# A nanobody interface on a putative Pseudomonas Ais protein

The target is a putative Ais protein from Pseudomonas, and the sequence studied may represent only one domain of it. The binding site combines a helix, the loop that follows it and a nearby strand. The binder is a nanobody of 120 residues. All structures and effects described here are model predictions, and none has been tested in the laboratory.

Target sequence: MSHTFIHDQGEPKTSFGSLHLVNWRTLFAVFSLMLTTTLIWFSTTAQVSDLASGKNLVTSGLVEQWRHGDVVVMIRHAERCDRSANSCLGSPDGITVNGSHAASDVGEGLRRLGLDRTQLIASPLTRTQQTANYIAGQAVVPQGWAGDCNNHFKDAVVAHKIKGENLVLITHSGCIDHFERTMGVPAGERSSEYAEAFFVKMDGKSTPRILGSLNAVQWKSLANDQLK

Starting nanobody: QVKLQQSGGGLVQPGGSLRLSCAASESISSNDLAGWYRQAPGNQRELVATIFSGDRTDYADSVKGRFTISRDNAKNTVYLQMNNLEPGDTAVYYCNLQPSSSPRFGDGYWGQGTQVTVSS

Folding the sequences together gives this model.
């Protein structure tokens, strides 16, 4: 009883009350709107999982889909010689010697997945063809569409994927970015390192689904039983 | 089916030269890719040289300036000129032809292999 009297004494009576008392209904509404907007954002955006992290390789289903020939992997060319202080493999418009080693490591990883029902296609530039040769251990066919980085790139990939055969596509960060954008990946999540692999399920029956990514050095950290 | 017949290998002293030939049994397109690979005992096969459409050439760092890849489409033949040979060049050399129309892994053609031995 006495505490209520103390709180009321000496203060001017005003019709205001809301400026010093933040309206809890307004705070709740703002918090709820922010929470709802955040949840909608997560539900409407695609994510690219790091397949080397935690259980992501298993939960992605990559190995099973690869065994069925239902995967496209897009690989950015290895380290550019004309953008590096490292030694060139060949001409300056190609990759570095370090880049060729990274490409070979990716190829070793792909051979552990298996290449027996797989197409290999490269963009027709020097750096993509060199990268592809070191990945495959053989010459790889260049095709012009594989370097045509625009909003139709996803449709081109779908059109060239053969049902029951994996596709290894050596291309550019710009092409992978266009594919990811078409899949709804937000701008902050559409980066590719040199020789990084981006995996997509593409079975010819359902909408393509992002499986995740591996950078070049992560292949060696994966045990053989994880890839078989 | 295209068959690749290799010739031109053998035993040579350090500093010597050899020319390897790889003849295709059928006409090859100027757009087909060709390459030379080598494999020493206990090692994986490694890229030596590639010739692309438009006759652009690339070489492994270890052979650059010493080896030259070329082709003669009228003879359906790919060559590897190897100069200033070193003992480290000792290997079986394989030619590879990948048709521009066939992107499937394993659909390319391989020559039978040619031994090159560089010893003093």
């Amino acid at each position: 009883m006495s505490h209520t009297f103390i709180h009321d004494q000496g203060e001017p009576k005003t019709s205001f009350g809301s400026l010093h008392l933040v309206n809890w209904r307004t705070l709740f509404a703002v918090f709820s709107l922010m929470l709802t907007t955040t949840l909608i954002w997560f539900s409407t955006t695609a994510q690219v999982s790091d397949l080397a992290s935690g259980k992501n390789l298993v939960t992605s289903g990559l190995v099973e889909q690869w065994r069925h020939g239902d995967v496209v992997v897009m690989i950015r060319h290895a380290e550019r010689c004309d953008r590096s202080a490292n030694s060139c493999l060949g001409s300056p418009d190609g990759i570095t010697v370090n880049g060729s080693h990274a490409a070979s490591d990716v190829g070793e990883g792909l051979r552990r997945l298996g290449l027996d029902r797989t197409q290999l296609i490269a963009s027709p530039l020097t750096r993509t063809q060199q990268t592809a040769n070191y990945i495959a251990g053989q010459a790889v066919v260049p095709q012009g569409w594989a370097g045509d980085c625009n909003n139709h790139f996803k449709d081109a990939v779908v059109a060239h994927k053969i049902k029951g055969e994996n596709l290894v596509l050596i291309t550019h960060s710009g092409c992978i970015d266009h594919f990811e954008r078409t899949m709804g990946v937000p701008a902050g999540e559409r980066s590719s390192e040199y020789a990084e692999a981006f995996f997509v399920k593409m079975d010819g029956k359902s909408t393509p689904r992002i499986l995740g990514s591996l950078n070049a050095v992560q292949w060696k950290s994966l045990a053989n039983d994880q890839l078989k | 089916q295209v068959k690749l017949q290799q010739s031109g290998g053998g035993l040579v002293q350090p500093g010597g030269s050899l020319r390897l030939s790889c003849a295709a049994s059928e006409s090859i397109s100027s757009n087909d890719l060709a390459g030379w690979y080598r494999q020493a005992p206990g090692n994986q096969r490694e890229l030596v040289a590639t010739i692309f459409s438009g006759d652009r050439t690339d070489y492994a760092d270890s052979v650059k300036g010493r080896f030259t890849i070329s082709r003669d489409n009228a003879k359906n033949t790919v060559y590897l000129q190897m100069n200033n040979l070193e003992p480290g060049d000792t290997a079986v050399y394989y030619c590879n032809l990948q048709p521009s129309s066939s992107p499937r892994f394993g659909d390319g053609y391989w020559g039978q292999g040619t031994q090159v031995t560089v010893s003093s």

Numbering runs sequentially along each chain and follows no antibody scheme. Initially, the nanobody's CDR2 faces the target helix bearing T126, Q129, Q130 and N133. CDR1, CDR3 and the framework meet the target loop from G137 to P142, and CDR3 also lies along the target strand from T118 to L120. Each variant is made from, and compared with, the best design so far.

## The CDR3 and CDR2 surfaces

Changing R to E at position 104 together with G to S at position 106 is predicted to be very harmful. The binder's R104 originally forms a salt bridge with target E165, while G106 grazes target Q138. The variant cannot be placed reliably on the target. Repulsion between two glutamates is a plausible cause, although losing a flexible glycine may also matter.

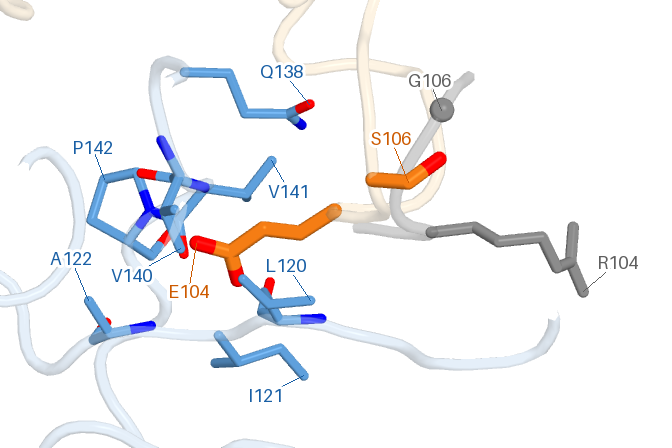
R to E at position 104 and G to S at position 106, overlaid on the earlier pose near target L120, Q138 and V141, with old side chains gray, new ones orange and target residues blue. Only one of the repeated predictions is pictured each time, with dashes for its possible hydrogen bonds; the text goes by what most predictions agree on, which may be fewer bonds.

The next variant, P to W at position 99 with F to S at position 105, is predicted to be harmful. P99 only brushes target V141, but F105 rests against target L115, L120 and Q138 and makes a backbone hydrogen bond with T118. Neither replacement holds a contact, and the nanobody docks differently. Serine probably cannot replace the ring's hydrophobic surface, though the tryptophan may share the blame.

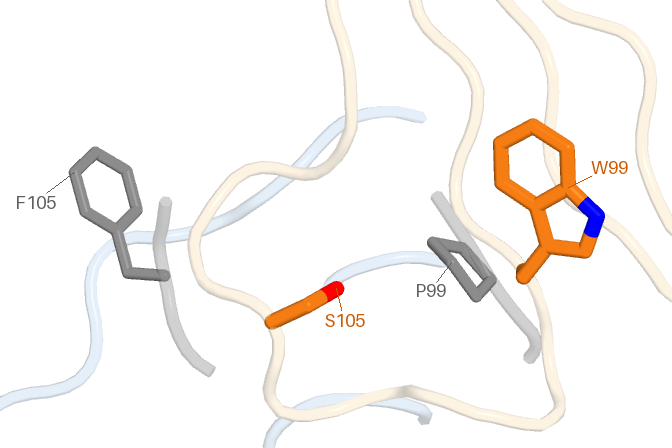
F to S at position 105 and P to W at position 99, with the old binder overlaid on the new pose and no target residue close enough to be drawn.

In CDR2, T to D at position 50 with Y to L at position 59 is predicted to be strongly harmful. T50 hydrogen-bonds to target N133, whereas Y59 has no stable contact. No dependable pose emerges, perhaps because a charged carboxylate is a poor substitute for the threonine hydroxyl.

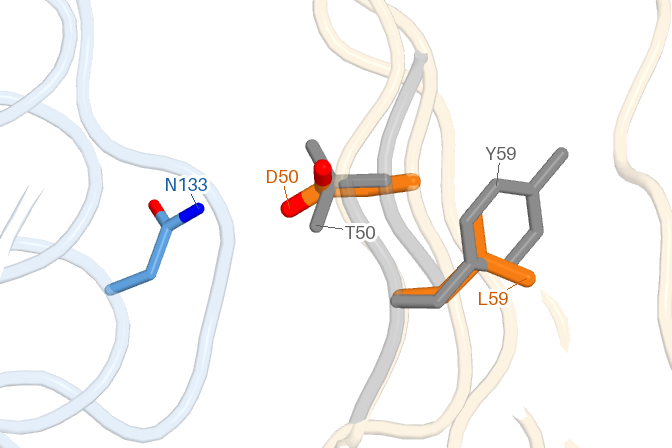
T to D at position 50 and Y to L at position 59, overlaid on the earlier pose beside target N133.

Combining Y to V at position 59 with P to V at position 103 is predicted to be helpful. V59 now lightly touches target L89, and the binder's D61 settles against target V97. V103 retains proline's packing on target Q119, I121 and V141 and its backbone hydrogen bond with L120. The gain may come from the slightly wider interface, but cannot be assigned to either change. Both are carried forward in the best design so far.

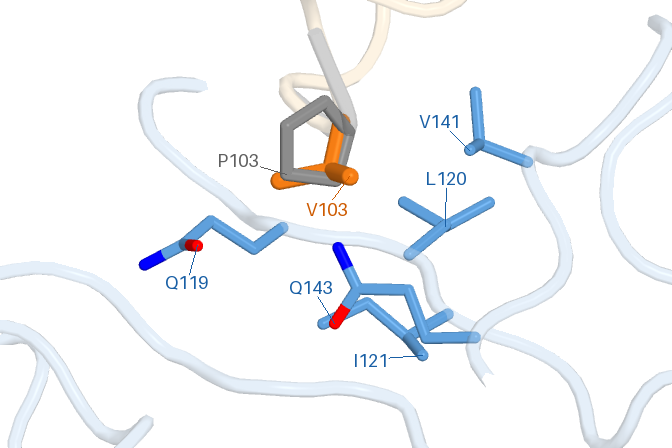
P to V at position 103, with target Q119, L120, I121 and V141.

## The base of CDR3 and the target helix

On its own, N to Y at position 96 is predicted to be harmful. Asparagine hydrogen-bonds to the backbone of target A139; tyrosine bonds to Q138 instead. Some packing appears elsewhere, but the binder's Y37 loses its contact with target G137 and its hydrogen bond to the Q138 backbone. The larger ring seems to disturb the framework's fit against this loop.

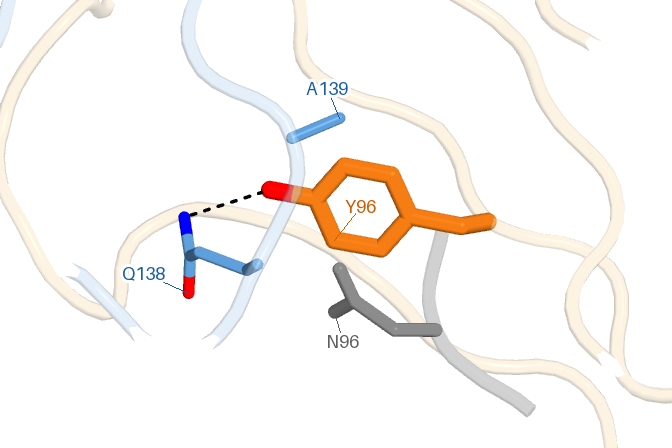
N to Y at position 96, with target Q138 and A139.

A change from N to W at position 96 is predicted to be severely harmful. The bond to target A139 gives way to a complex with no reliable arrangement, consistent with too little room for a bulky ring.

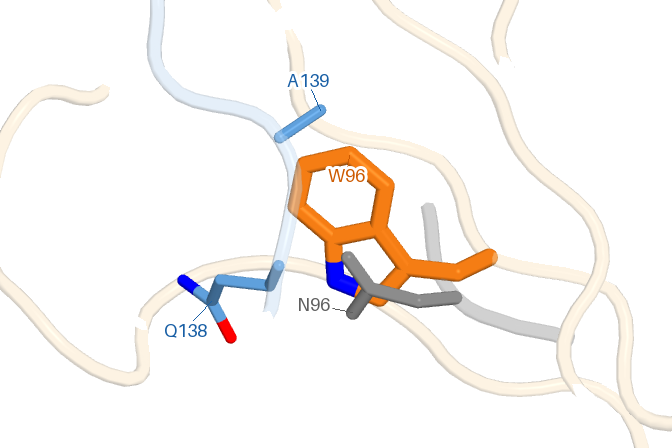
N to W at position 96, with target Q138 and A139.

Pairing R to T at position 56 with N to S at position 96 is predicted to be harmful. The shorter side chains lose their hydrogen bonds to target T126 and A139, respectively. The nanobody shifts, gaining some contacts but parting its Y37 from target G137 and its L47 from target Y134. Smallness alone may not suffice at position 96, where asparagine's reach seems useful, though the loss of arginine clouds this reading.

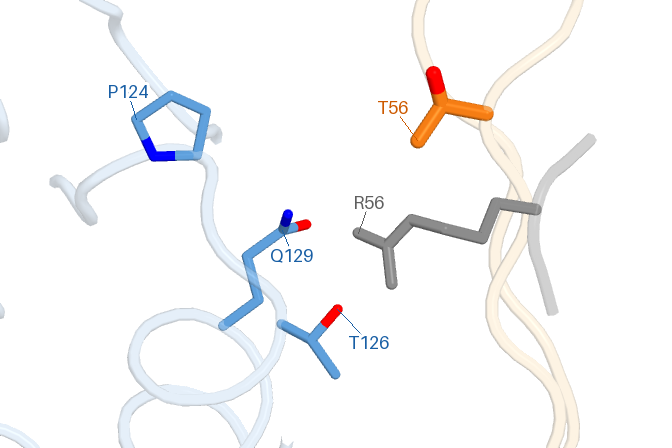
R to T at position 56, with target P124, T126 and Q129.

The combination of T to Q at position 50 and D to Y at position 58 is predicted to be very harmful. It replaces the binder's hydrogen-bond partners for target N133 and Q130, and the docking becomes uncertain. Both newcomers can form hydrogen bonds, but may be too long to do so against this helix.

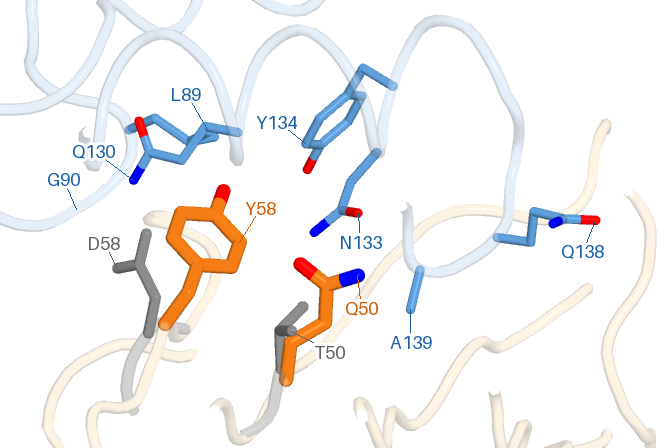
D to Y at position 58 and T to Q at position 50, overlaid on the earlier pose near target Q130, N133 and Y134.

## The target strand and adjoining loop

Changing V to N at position 103 is predicted to be harmful. Asparagine keeps the contacts with target Q119, I121 and L120 and adds a hydrogen bond to Q143, but no longer packs against V141. The new bond may not repay the cost of placing a polar amide beside hydrophobic side chains.

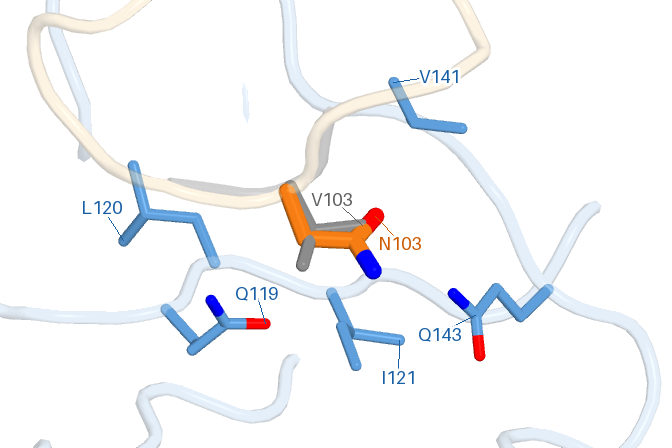
V to N at position 103, with target Q119, I121, V141 and Q143.

In CDR1, L to Y at position 33 is predicted to be strongly harmful. Leucine lies against target A139 and V140, whereas tyrosine sits further along, on V141 and P142. The binder's L47 also loses target N133, and its V103 loses target V141, suggesting that the ring pushes neighbouring contacts apart.

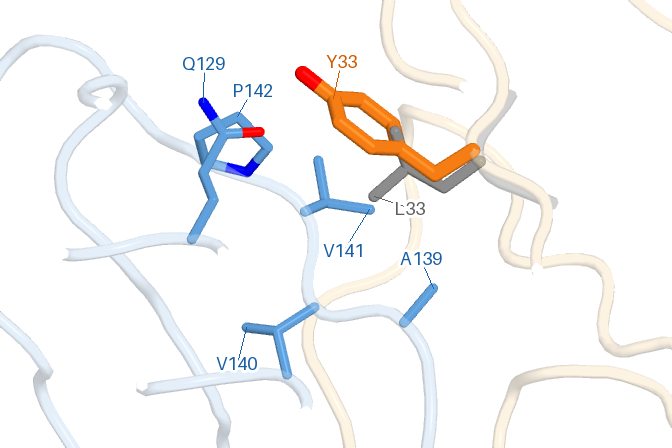
L to Y at position 33, with target A139, V140, V141 and P142.

Together, R to P at position 56 and F to W at position 105 are predicted to be very harmful. Proline loses the bond to target T126. Tryptophan keeps L115 and the T118 backbone bond, and trades L120 and Q138 for contacts including target L110, I135, A136 and V168. Meanwhile, the binder's T50 and F52 lose their contacts with target N133 and Q129. Either change could have loosened CDR2, and the new packing does not appear to compensate.

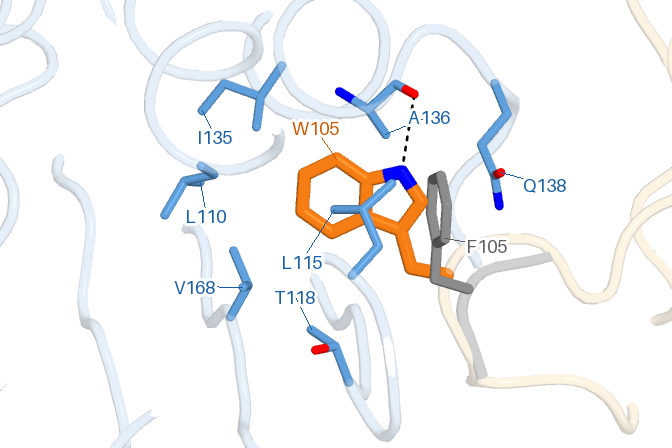
F to W at position 105, with target L110, L115, T118, I135, A136 and V168.

The single change of Q to I at position 98 is predicted to be helpful. Glutamine hydrogen-bonds to target Q138 and packs against A139, while isoleucine only skims Q138, A139 and V141. The binder's R104 gains packing against target E165, but its V103 loses its side-chain contacts. These contacts do not readily explain the improvement. I98 joins V59 and V103 in the best design so far.

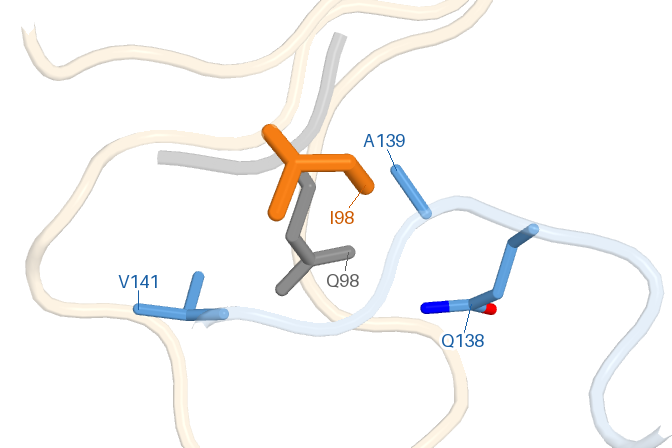
Q to I at position 98, with target Q138, A139 and V141.

## The CDR2 ring and the CDR3 loop

A variant with F to G at position 52 and S to H at position 100 is predicted to be harmful. F52 covers target Q129 and N133, contacts that glycine cannot supply, and the binder's T50 loses its bond to N133. Histidine, like serine, merely grazes target V141. The missing ring is a likely cause, although it is not isolated here.

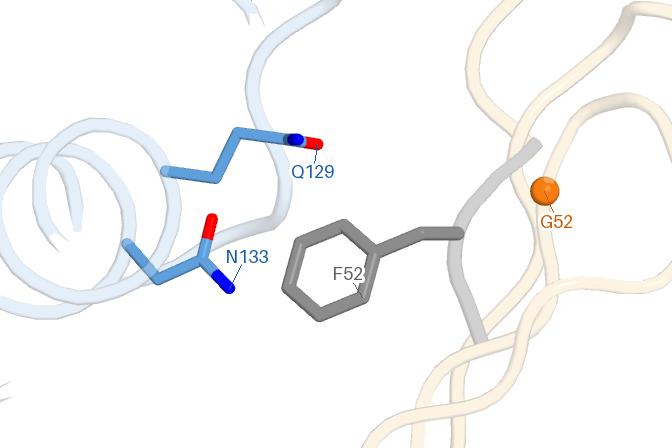
F to G at position 52, with target Q129 and N133.

By itself, F to Q at position 52 is predicted to be severely harmful. Glutamine hydrogen-bonds to target Q129 but gives up the ring's packing. The bond from binder T50 to target N133 again disappears, as does the contact between binder D61 and target V97. Even these polar helix residues appear to favor a broad, flat partner.

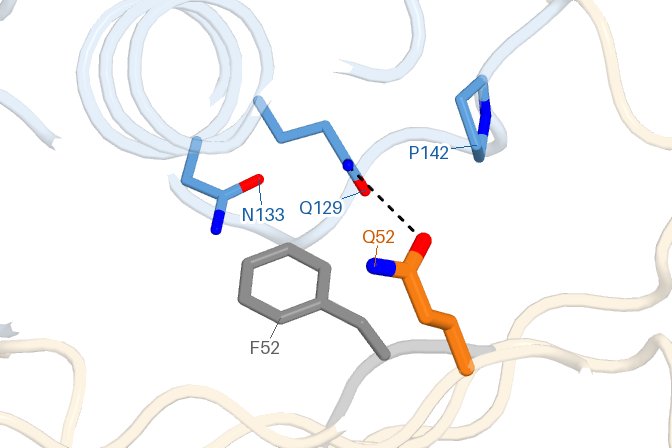
F to Q at position 52, with target Q129, N133 and P142.

Changing F to M at position 105 along with G to P at position 106 is predicted to be very harmful. Beforehand, F105 packs against target L115, L120 and Q138, and the G106 backbone hydrogen-bonds to Q138. Afterwards, no trustworthy pose is found. Methionine lacks the ring's rigid shape, and proline restricts the backbone and removes its amide hydrogen; either could be responsible.

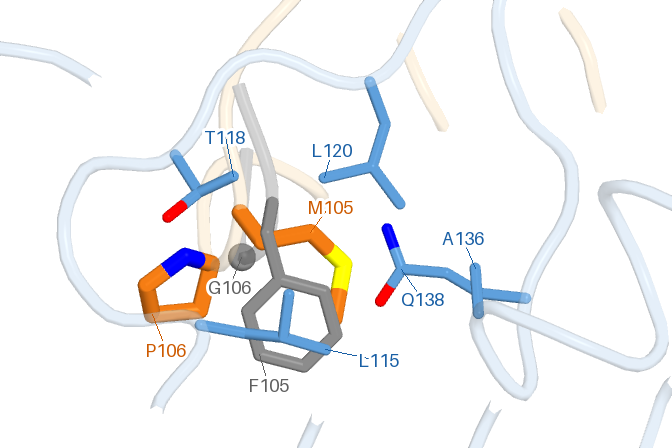
F to M at position 105 and G to P at position 106, with target L115, T118, L120 and Q138.

A change from S to W at position 100 is predicted to be strongly harmful. Serine makes only a glancing contact with target V141, yet the tryptophan variant has no well-defined placement. Its bulk may crowd the target or reshape CDR3.

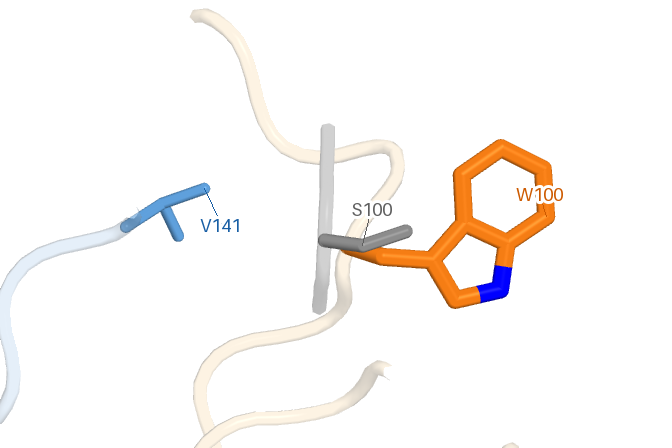
S to W at position 100, overlaid on the earlier pose beside target V141.

## The resulting interface

The best design overall carries Y to V at position 59, Q to I at position 98 and P to V at position 103. It is predicted to be a large improvement on the starting nanobody, and its interface is modelled with confidence.

Best design: QVKLQQSGGGLVQPGGSLRLSCAASESISSNDLAGWYRQAPGNQRELVATIFSGDRTDVADSVKGRFTISRDNAKNTVYLQMNNLEPGDTAVYYCNLIPSSSVRFGDGYWGQGTQVTVSS

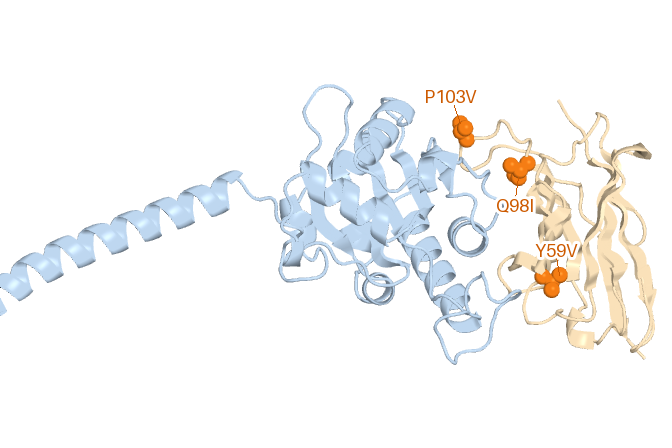
The whole final complex, with the target pale blue, the binder pale orange and side chains that differ from the start shown as orange spheres.

Against the target helix, the predictions favor an aromatic F52 over Q129 and N133, with compact hydrogen-bonding side chains, T50 and D58, facing N133 and Q130, and framework L47 against Y134. Along the target loop they favor an aliphatic L33, Y37 bonded to the A139 backbone, asparagine at position 96 and isoleucine at position 98.

Beside the target strand, the favored CDR3 makes backbone hydrogen bonds through a nonpolar V103 and through F105, whose ring lies against target L115 and L120. A positive R104 pairs with target E165, and G106 offers its backbone to target Q138. The support for positions 50, 58 and 104 to 106 is less direct, because they were changed only in pairs.

The predictions argue against bulky rings at binder positions 33, 96 and 100, and against trading packing for a polar side chain at positions 52 and 103, even when a new hydrogen bond results.